A phenylalanine sat in the short helix that opened the target chain, its ring among mostly nonpolar neighbors, with a β-strand following close behind. The target was a Transport inhibitor response 1 domain-containing protein from seed plants, and the binder was a 63-residue miniprotein. Every complex described here was a model, and every binding outcome a prediction rather than a measurement.

Target sequence: MDEGFGAIVRNCSKLTRLSTSGSLTDRAFEYIGKYAKSLRTLSVAFAGHSDLALQHILQGCSKLEKLEIRDCPFGNAGLLSGLHHFYNMRFLWMSGCNLTLQGCKEVARRLPRMVVELINSQAENAKTDGVDILYMYRSLEGPREDVPPFVKIL

Starting binder: MVRRVLIIPFGEAAIRRIDELVRDYEIVELRMAEDEDFIHYSNPLSNGIVLEIILRKPGSRRQ

A model of the two together, with the target as the first chain:
């Protein structure tokens, strides 16, 4: 799976948007970081095995403006160690990952000019009996008008 | 921008098809996921992974 995916991405040098779900390991993310140099938007779900995958993306995709991550095992260390790569990032969305509320707050503090939407049901739910979604939202122009009822603005 | 959409099964044939496509088109968007809605149309034996490929003619991106 990873090798075939890498061969495809290598041949797509003009790729600006990539969306993938499932069956890919950290090696596939290494290929994305190596070859998808024009990428502006990346959406991934149910993929990767560690923060190494996230590091590959942040180090390699220097034009990345929007990153959406769902149900991947990426956490505080991967995200916080890569913040200096976020110069072009305008929008970060993470849900169902290994972030903690403290990690989410630190990201929001370090990146005050970026739209950040982080959902970490795991950390808060472990203390409060399974609340489904904890959500952090920040906008350069202030809060959004259509914020869902389950969103916690930090 | 003139965009065309191609949906094909993931695999070796998709790699060769992409080699052909990039001679005449820019591949600007790629989606890879299991898509149960495509099982009926693409391959009756396949519950596999599908690629959705968005193509663009060269030069149109300079708007």
């Amino acid at each position: 799976m990873d090798e075939g995916f890498g061969a495809i991405v290598r041949n797509c040098s003009k790729l600006t948007r990539l969306s993938t779900s499932g069956s890919l390991t950290d090696r596939a993310f290494e290929y994305i970081g190596k070859y998808a140099k024009s990428l502006r938007t990346l959406s991934v779900a149910f993929a990767g095995h560690s923060d190494l995958a996230l590091q590959h993306i942040l180090q390699g995709c220097s034009k990345l403006e929007k990153l959406e991550i769902r149900d991947c095992p990426f956490g505080n260390a991967g995200l916080l160690s890569g913040l200096h790569h976020f110069y072009n990032m305008r929008f970060l969305w993470m849900s169902g990952c290994n972030l903690t509320l403290q990690g989410c707050k630190e990201v929001a503090r370090r990146l005050p000019r970026m739209v950040v939407e982080l959902i970490n049901s795991q950390a808060e739910n472990a203390k409060t009996d399974g609340v489904d979604i904890l959500y952090m939202y920040r906008s350069l122009e202030g809060p959004r008008e259509d914020v869902p009822p389950f969103v916690k603005i930090l | 921008m003139v965009r065309r959409v191609l949906i094909i099964p993931f695999g070796e044939a998709a790699i060769r098809r992409i080699d052909e496509l990039v001679r005449d088109y820019e591949i600007v968007e790629l989606r890879m996921a299991e898509d149960e809605d495509f099982i009926h149309y693409s391959n009756p034996l396949s519950n596999g992974i599908v690629l959705e490929i968005i193509l663009r003619k060269p030069g149109s991106r300079r708007q």

All mutations were in the binder, and the starting design, which had no reliable docked position, served as the first running best.

The first mutant changed phenylalanine 10 to tryptophan and isoleucine 27 to aspartate, both in loops, and methionine 32 to isoleucine in strand 2. None had dependable contacts to begin with. Our calculations indicated that the mutations disfavored complex formation. The binder still had no settled position, so contacts offered no explanation.

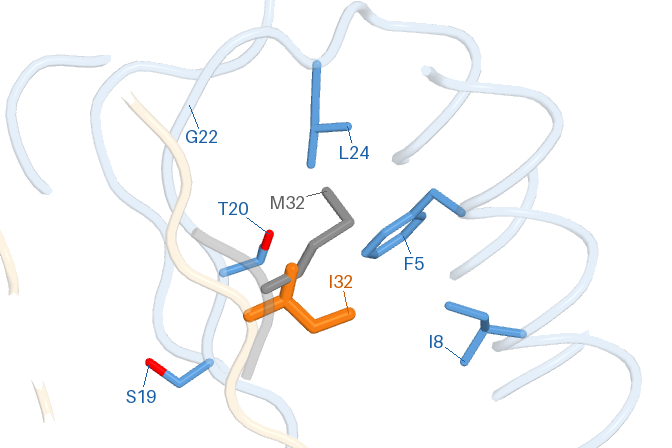
Methionine 32 to isoleucine near target Phe5, Ile8, Thr20 and Leu24, with the old side chain gray, the new one orange and target residues blue. Dashes in these pictures mark polar contacts in a single prediction; a bond that most other predictions lack is treated as absent in the text.

The next mutant changed isoleucine 18 to leucine in helix 1 and glutamate 52 to isoleucine in strand 4, neither with known partners. The pair was expected to weaken the complex. Its placement remained uncertain, leaving the cause unknown.

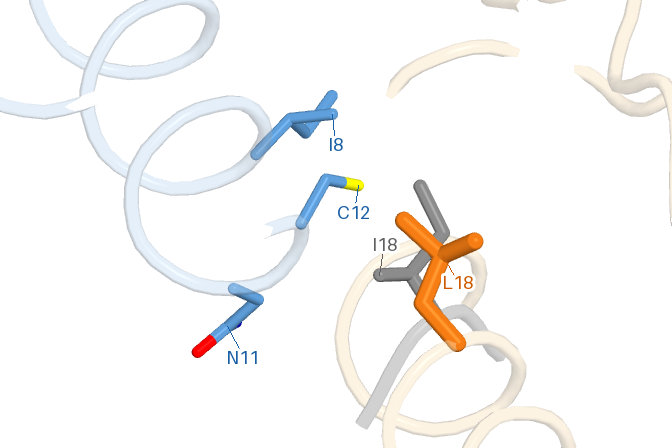
Isoleucine 18 to leucine near target Ile8, Asn11 and Cys12.

Isoleucine 18 to lysine came with glutamate 26 to lysine in a loop and leucine 30 to isoleucine in strand 2, again with no established contacts. These mutations made predicted binding weaker. No trustworthy interface emerged to show why.

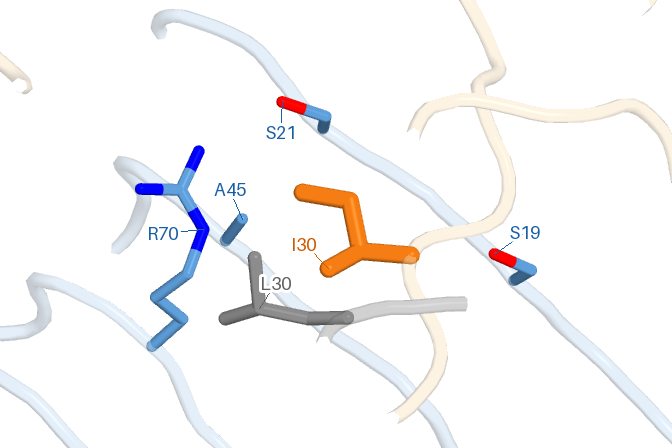
Leucine 30 to isoleucine, with the old binder overlaid on the new pose, near target Ser19, Ser21, Ala45 and Arg70.

Another mutant of the undocked start combined isoleucine 15 to valine in helix 1, isoleucine 27 to valine in a loop, and arginine 31 to phenylalanine and alanine 33 to tryptophan in strand 2. Predicted affinity turned out higher, and this became the running best. The binder now docked convincingly: Val15 lay against target Glu3, Val27 against target Cys12, and Phe31 across target Arg17 and Ser19, while Trp33 grazed target Ser21. Replacing an arginine that would face target Arg17 may have removed repulsion and supplied a flat packing surface, although no mutation could be credited separately.

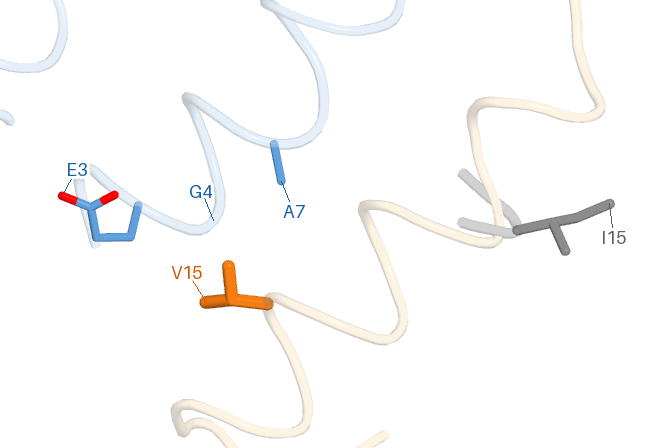
Isoleucine 15 to valine, with the old binder overlaid on the new pose, near target Glu3, Gly4 and Ala7.

Isoleucine 18 to leucine then returned, with glutamate 36 to aspartate in a loop and isoleucine 49 to glycine in strand 4. Only Ile18 had touched the target, at Ala7 and Ile8. The computed binding call was an improvement, and all three were carried forward. Leu18 rested on target Gly4 and Ile8. Binder Leu30 traded target Phe5 and Ile8 for Leu15, and binder Tyr41 lost a hydrogen bond to the backbone of target Phe5. Leucine may have fitted the space beside the glycine, but its earlier loss in an undocked binder suggested that context mattered.

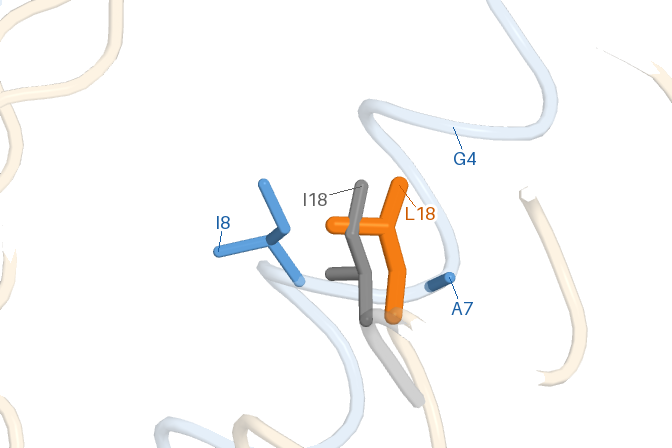
Isoleucine 18 to leucine beside target Gly4, Ala7 and Ile8.

The following mutant changed tyrosine 25 to glutamate and glutamine 63 to arginine, at loop positions with no lasting target contact. The predicted effect on binding was strongly detrimental. The binder no longer docked reliably, which the contacts did not explain.

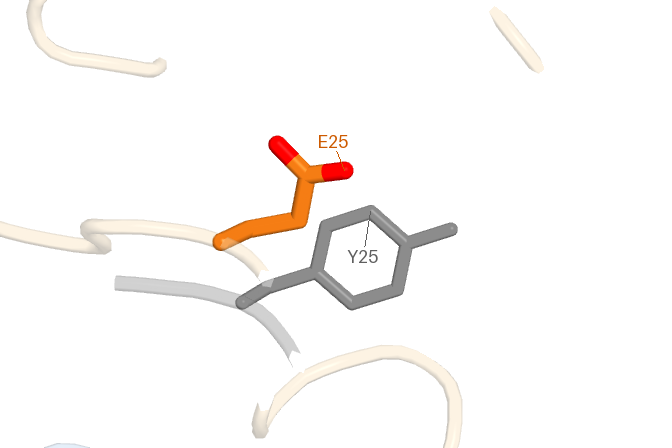
Tyrosine 25 to glutamate, with no target residue close enough to draw.

Phenylalanine 10 to methionine was joined by three mutations in strand 2: valine 28 to glutamine, methionine 32 to aspartate and glutamate 34 to histidine. Phe10 had touched target Met1, Val28 had hydrogen-bonded through its backbone to target Thr16, and Glu34 had met target Gly22 and Ser23. Met32 had nestled among target Met1, Phe5, Thr20 and Leu24, its backbone pairing with target Ser19 and Ser21. Our calculations indicated that this set strongly disfavored complex formation. No defined placement survived. Burying aspartate's charge in a largely nonpolar pocket was a plausible cause, though not an isolated one.

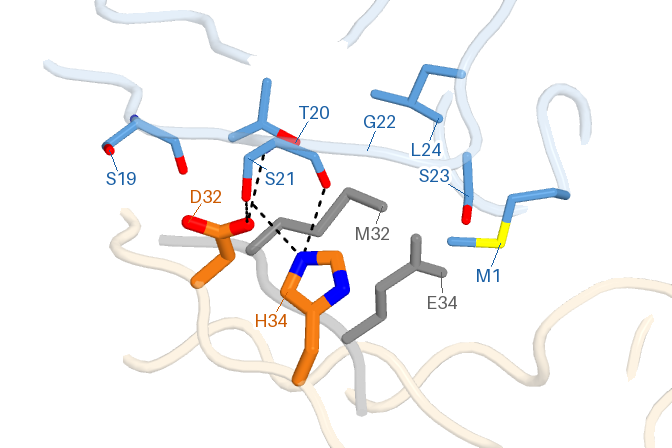
Methionine 32 to aspartate and glutamate 34 to histidine near target Met1 and Ser19 through Leu24.

Next came phenylalanine 10 to serine, tyrosine 25 to glutamate and, in strand 4, isoleucine 54 to arginine. Only Phe10 had reached the target, at Met1. The trio was expected to strengthen the complex, and it became the running best. None of the new side chains held a contact, but binder Leu30 regained target Ile8. The benefit may therefore have been indirect. The Phe10 contact appeared dispensable, and Glu25 was tolerated in this company.

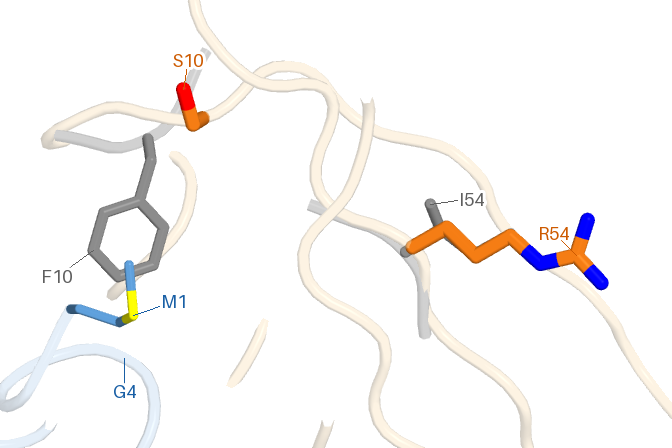
Phenylalanine 10 to serine and isoleucine 54 to arginine, with target Met1 and Gly4.

Leucine 30 to asparagine and glutamate 34 to isoleucine both altered strand 2. Leu30 had pressed against target Ile8, Leu15 and Leu18 while its backbone bonded to target Arg17 and Ser19, and Glu34 had rested on target Gly22. The mutations made predicted binding much weaker, and the docking became unreliable. An amide surrounded by hydrocarbon gives up water without finding new hydrogen-bond partners, so Asn30 was a likely contributor, although Ile34 could have shared the blame.

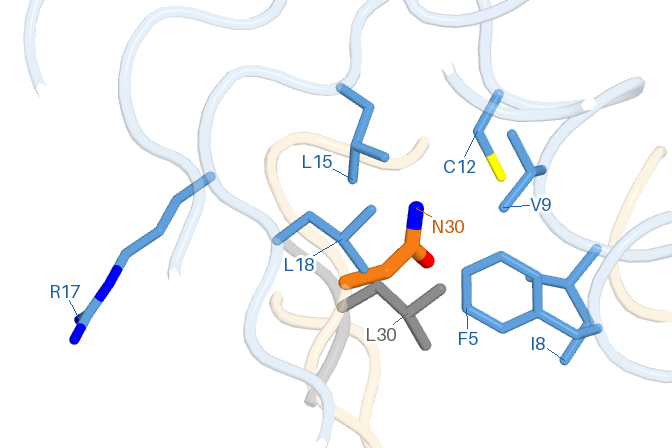
Leucine 30 to asparagine, overlaid on the earlier design's pose, among target Phe5, Ile8, Leu15 and Leu18.

Arginine 4 to glutamate in strand 1 accompanied asparagine 43 to serine and leucine 45 to valine in strand 3. Only Asn43 had even brushed the target, at Ile8. Predicted affinity turned out lower. Ser43 made no steady contact, binder Leu30 lost target Leu15, and binder Met32 lost target Phe5. Binder Glu34 gained a backbone hydrogen bond with target Ser21, which apparently did not make up for the looser packing.

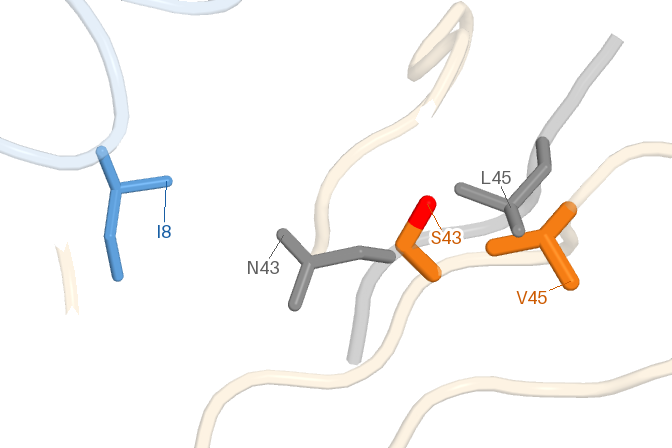
Asparagine 43 to serine and leucine 45 to valine, with target Ile8.

A further mutant changed valine 15 to arginine and aspartate 19 to phenylalanine in helix 1, along with glutamate 34 to histidine. Val15 had touched target Glu3 and Glu34 target Gly22, while Asp19 had formed a salt bridge with target Arg10 and a hydrogen bond to target Asn11. The computed binding call was much weakened, with no credible docking left. Phenylalanine could supply neither of aspartate's polar interactions, which may have mattered, though Arg15 and His34 were also suspects.

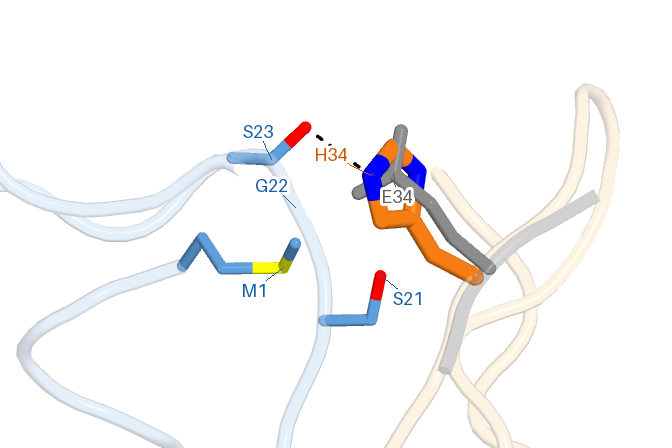
Glutamate 34 to histidine near target Met1, Ser21, Gly22 and Ser23.

Proline 44 to histidine in strand 3 was paired with glutamine 63 to arginine at the chain's end. Neither old residue had engaged the target. The predicted effect was favorable, and this mutant became the running best. Neither new residue engaged it either, and binder Leu30 lost target Leu15, so contacts did not account for the gain. Proline lacks a backbone NH and fits poorly within sheets, so replacing it may have steadied the binder's fold.

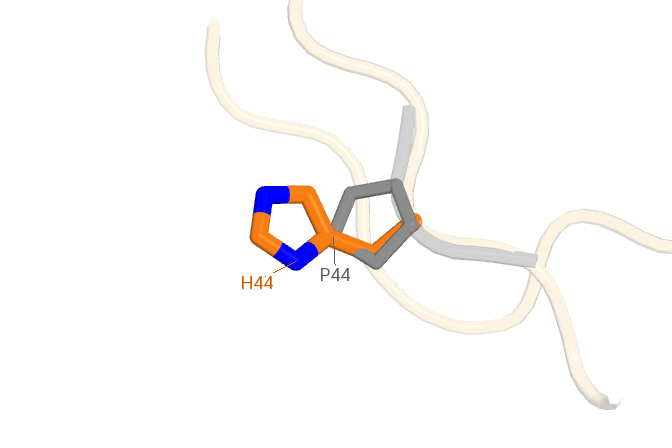
Proline 44 to histidine, with no target residue close enough to draw.

Arginine 23 to glutamate in helix 1 came with isoleucine 39 to valine in strand 3. Arg23 had skimmed target Asn11, and Ile39 had leaned on target Met1. Our calculations indicated that the pair strongly disfavored complex formation. Val39 kept target Met1, but Glu23 made no steady contact. Binder Leu18 lost target Gly4 and Ile8, binder Val15 moved from target Glu3 to Ala7 and Ile8, and binder Ala14 reached target Ile8. Helix 1 seemed to have slipped into a poorer fit.

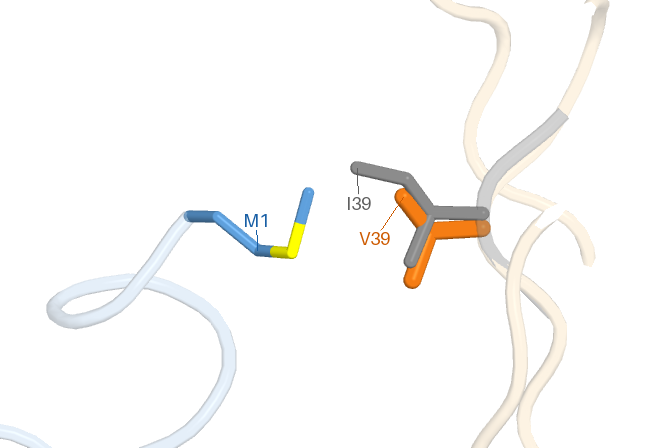
Isoleucine 39 to valine beside target Met1.

Three side chains then grew: valine 15 to isoleucine, valine 22 to phenylalanine and isoleucine 39 to phenylalanine. The old residues had touched, respectively, target Glu3, target Ile8 and Asn11, and target Met1. The mutations were expected to weaken the complex. Each kept its partners, but binder Leu18 lost target Gly4 and binder Leu30 lost target Ile8. The added bulk may have propped the surfaces apart.

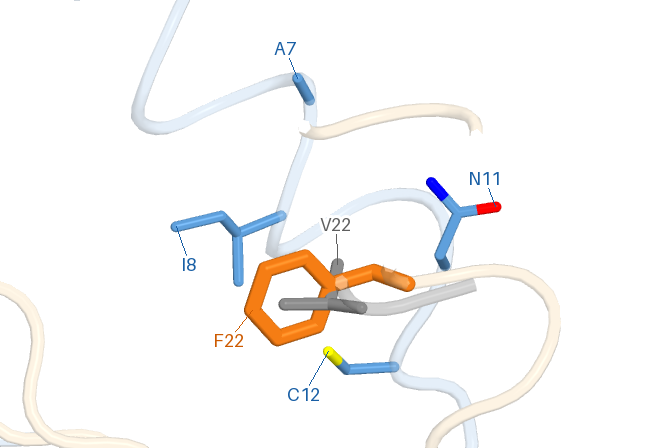
Valine 22 to phenylalanine near target Ala7, Ile8, Asn11 and Cys12.

Valine 15 to asparagine was combined with leucine 30 to aspartate and methionine 32 to valine. Val15 had met target Glu3, Leu30 target Ile8 and Leu18, and Met32 the pocket around target Phe5, with the latter two also bonding to the target's strand. The mutations made predicted binding far weaker, and no dependable placement remained. Aspartate probably brought charge into a greasy patch, while valine lacked methionine's reach.

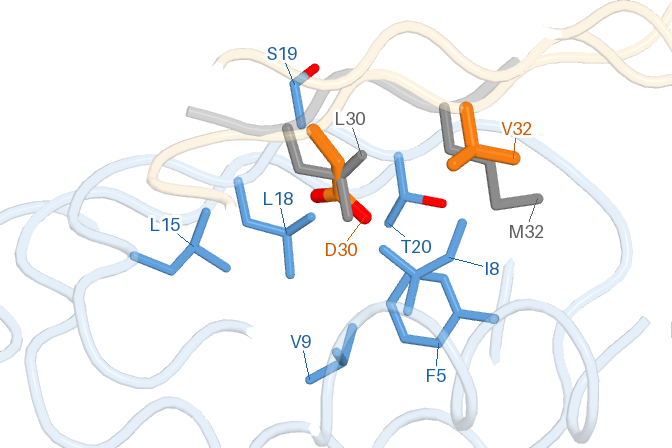
Methionine 32 to valine and leucine 30 to aspartate, overlaid on the earlier design's pose, near target Phe5, Ile8, Leu18 and Thr20.

Another mutant changed arginine 23 to methionine, methionine 32 to leucine and glutamate 34 to serine. Arg23 had grazed target Asn11, Met32 had filled its pocket, and Glu34 had touched target Gly22 and hydrogen-bonded to the backbone of target Ser23. Predicted affinity turned out much lower. Met23 still grazed target Asn11, and Leu32 kept the backbone pairing and most partners but missed target Leu24. Ser34 lost both interactions and merely brushed target Ser21, while binder Tyr41 shifted from target Phe5 to Gly4. Shorter side chains at 32 and 34 likely left this end of the interface underfilled.

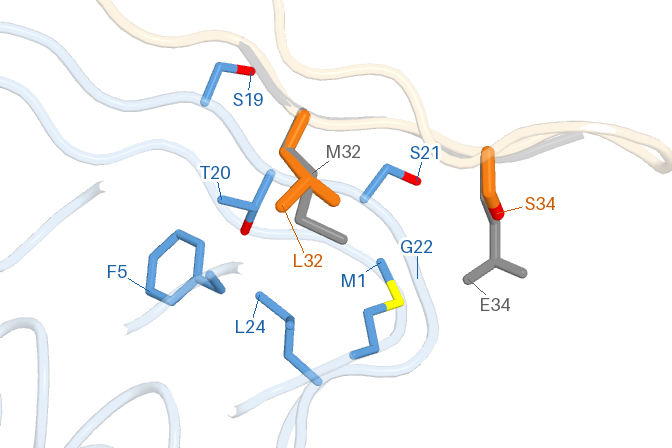
Methionine 32 to leucine and glutamate 34 to serine near target Met1, Phe5, Thr20, Gly22 and Leu24.

The overall best was the mutant that introduced His44 and Arg63. It also carried Ser10, Val15, Leu18, Glu25, Val27, Phe31, Trp33, Asp36, Gly49 and Arg54, and was predicted to bind far better than the start, through a confidently modeled interface.

Final binder: MVRRVLIIPSGEAAVRRLDELVRDEEVVELFMWEDDDFIHYSNHLSNGGVLEIRLRKPGSRRR

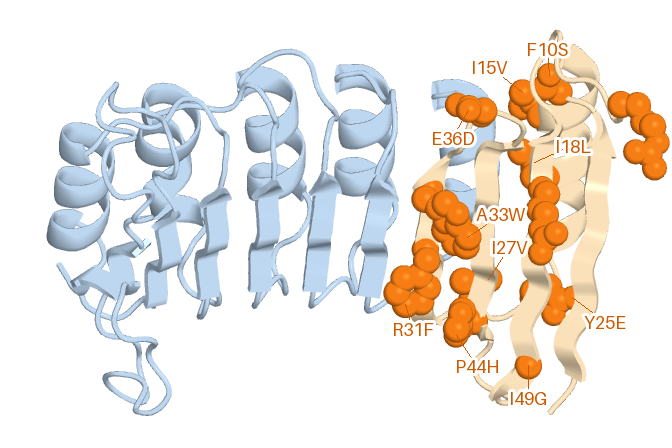
The whole final complex, with the target pale blue, the binder pale orange and side chains differing from the start as orange spheres.

The predictions favored a binder that paired a strand with the target's, through backbone hydrogen bonds from binder positions 28, 30 and 32 to target Thr16, Arg17, Ser19 and Ser21. That strand needed nonpolar side chains: leucine at 30 against target Ile8 and Leu18, and a long, flexible methionine at 32 among target Met1, Phe5, Thr20 and Leu24. Binder Phe31 and Glu29 covered target Arg17, and binder Glu34 reached target Gly22 and Ser23.

Around the target's helix, the models favored moderately sized nonpolar residues, namely binder Val15, Leu18, Val22, Val27 and Ile39, with binder Tyr41 on target Phe5 and Ile8. Acidic binder residues met the basic rim, Asp19 pairing with target Arg10 and Glu26 with target Lys14.

The predictions argued against polar or charged residues at binder positions 30 and 32, shorter side chains at 32, extra bulk at 15, 22 and 39, and replacing Asp19, Arg23 or Glu34. Because mutations always came in groups, these preferences were inferences about combinations, and positions away from the interface also swayed the computed outcome.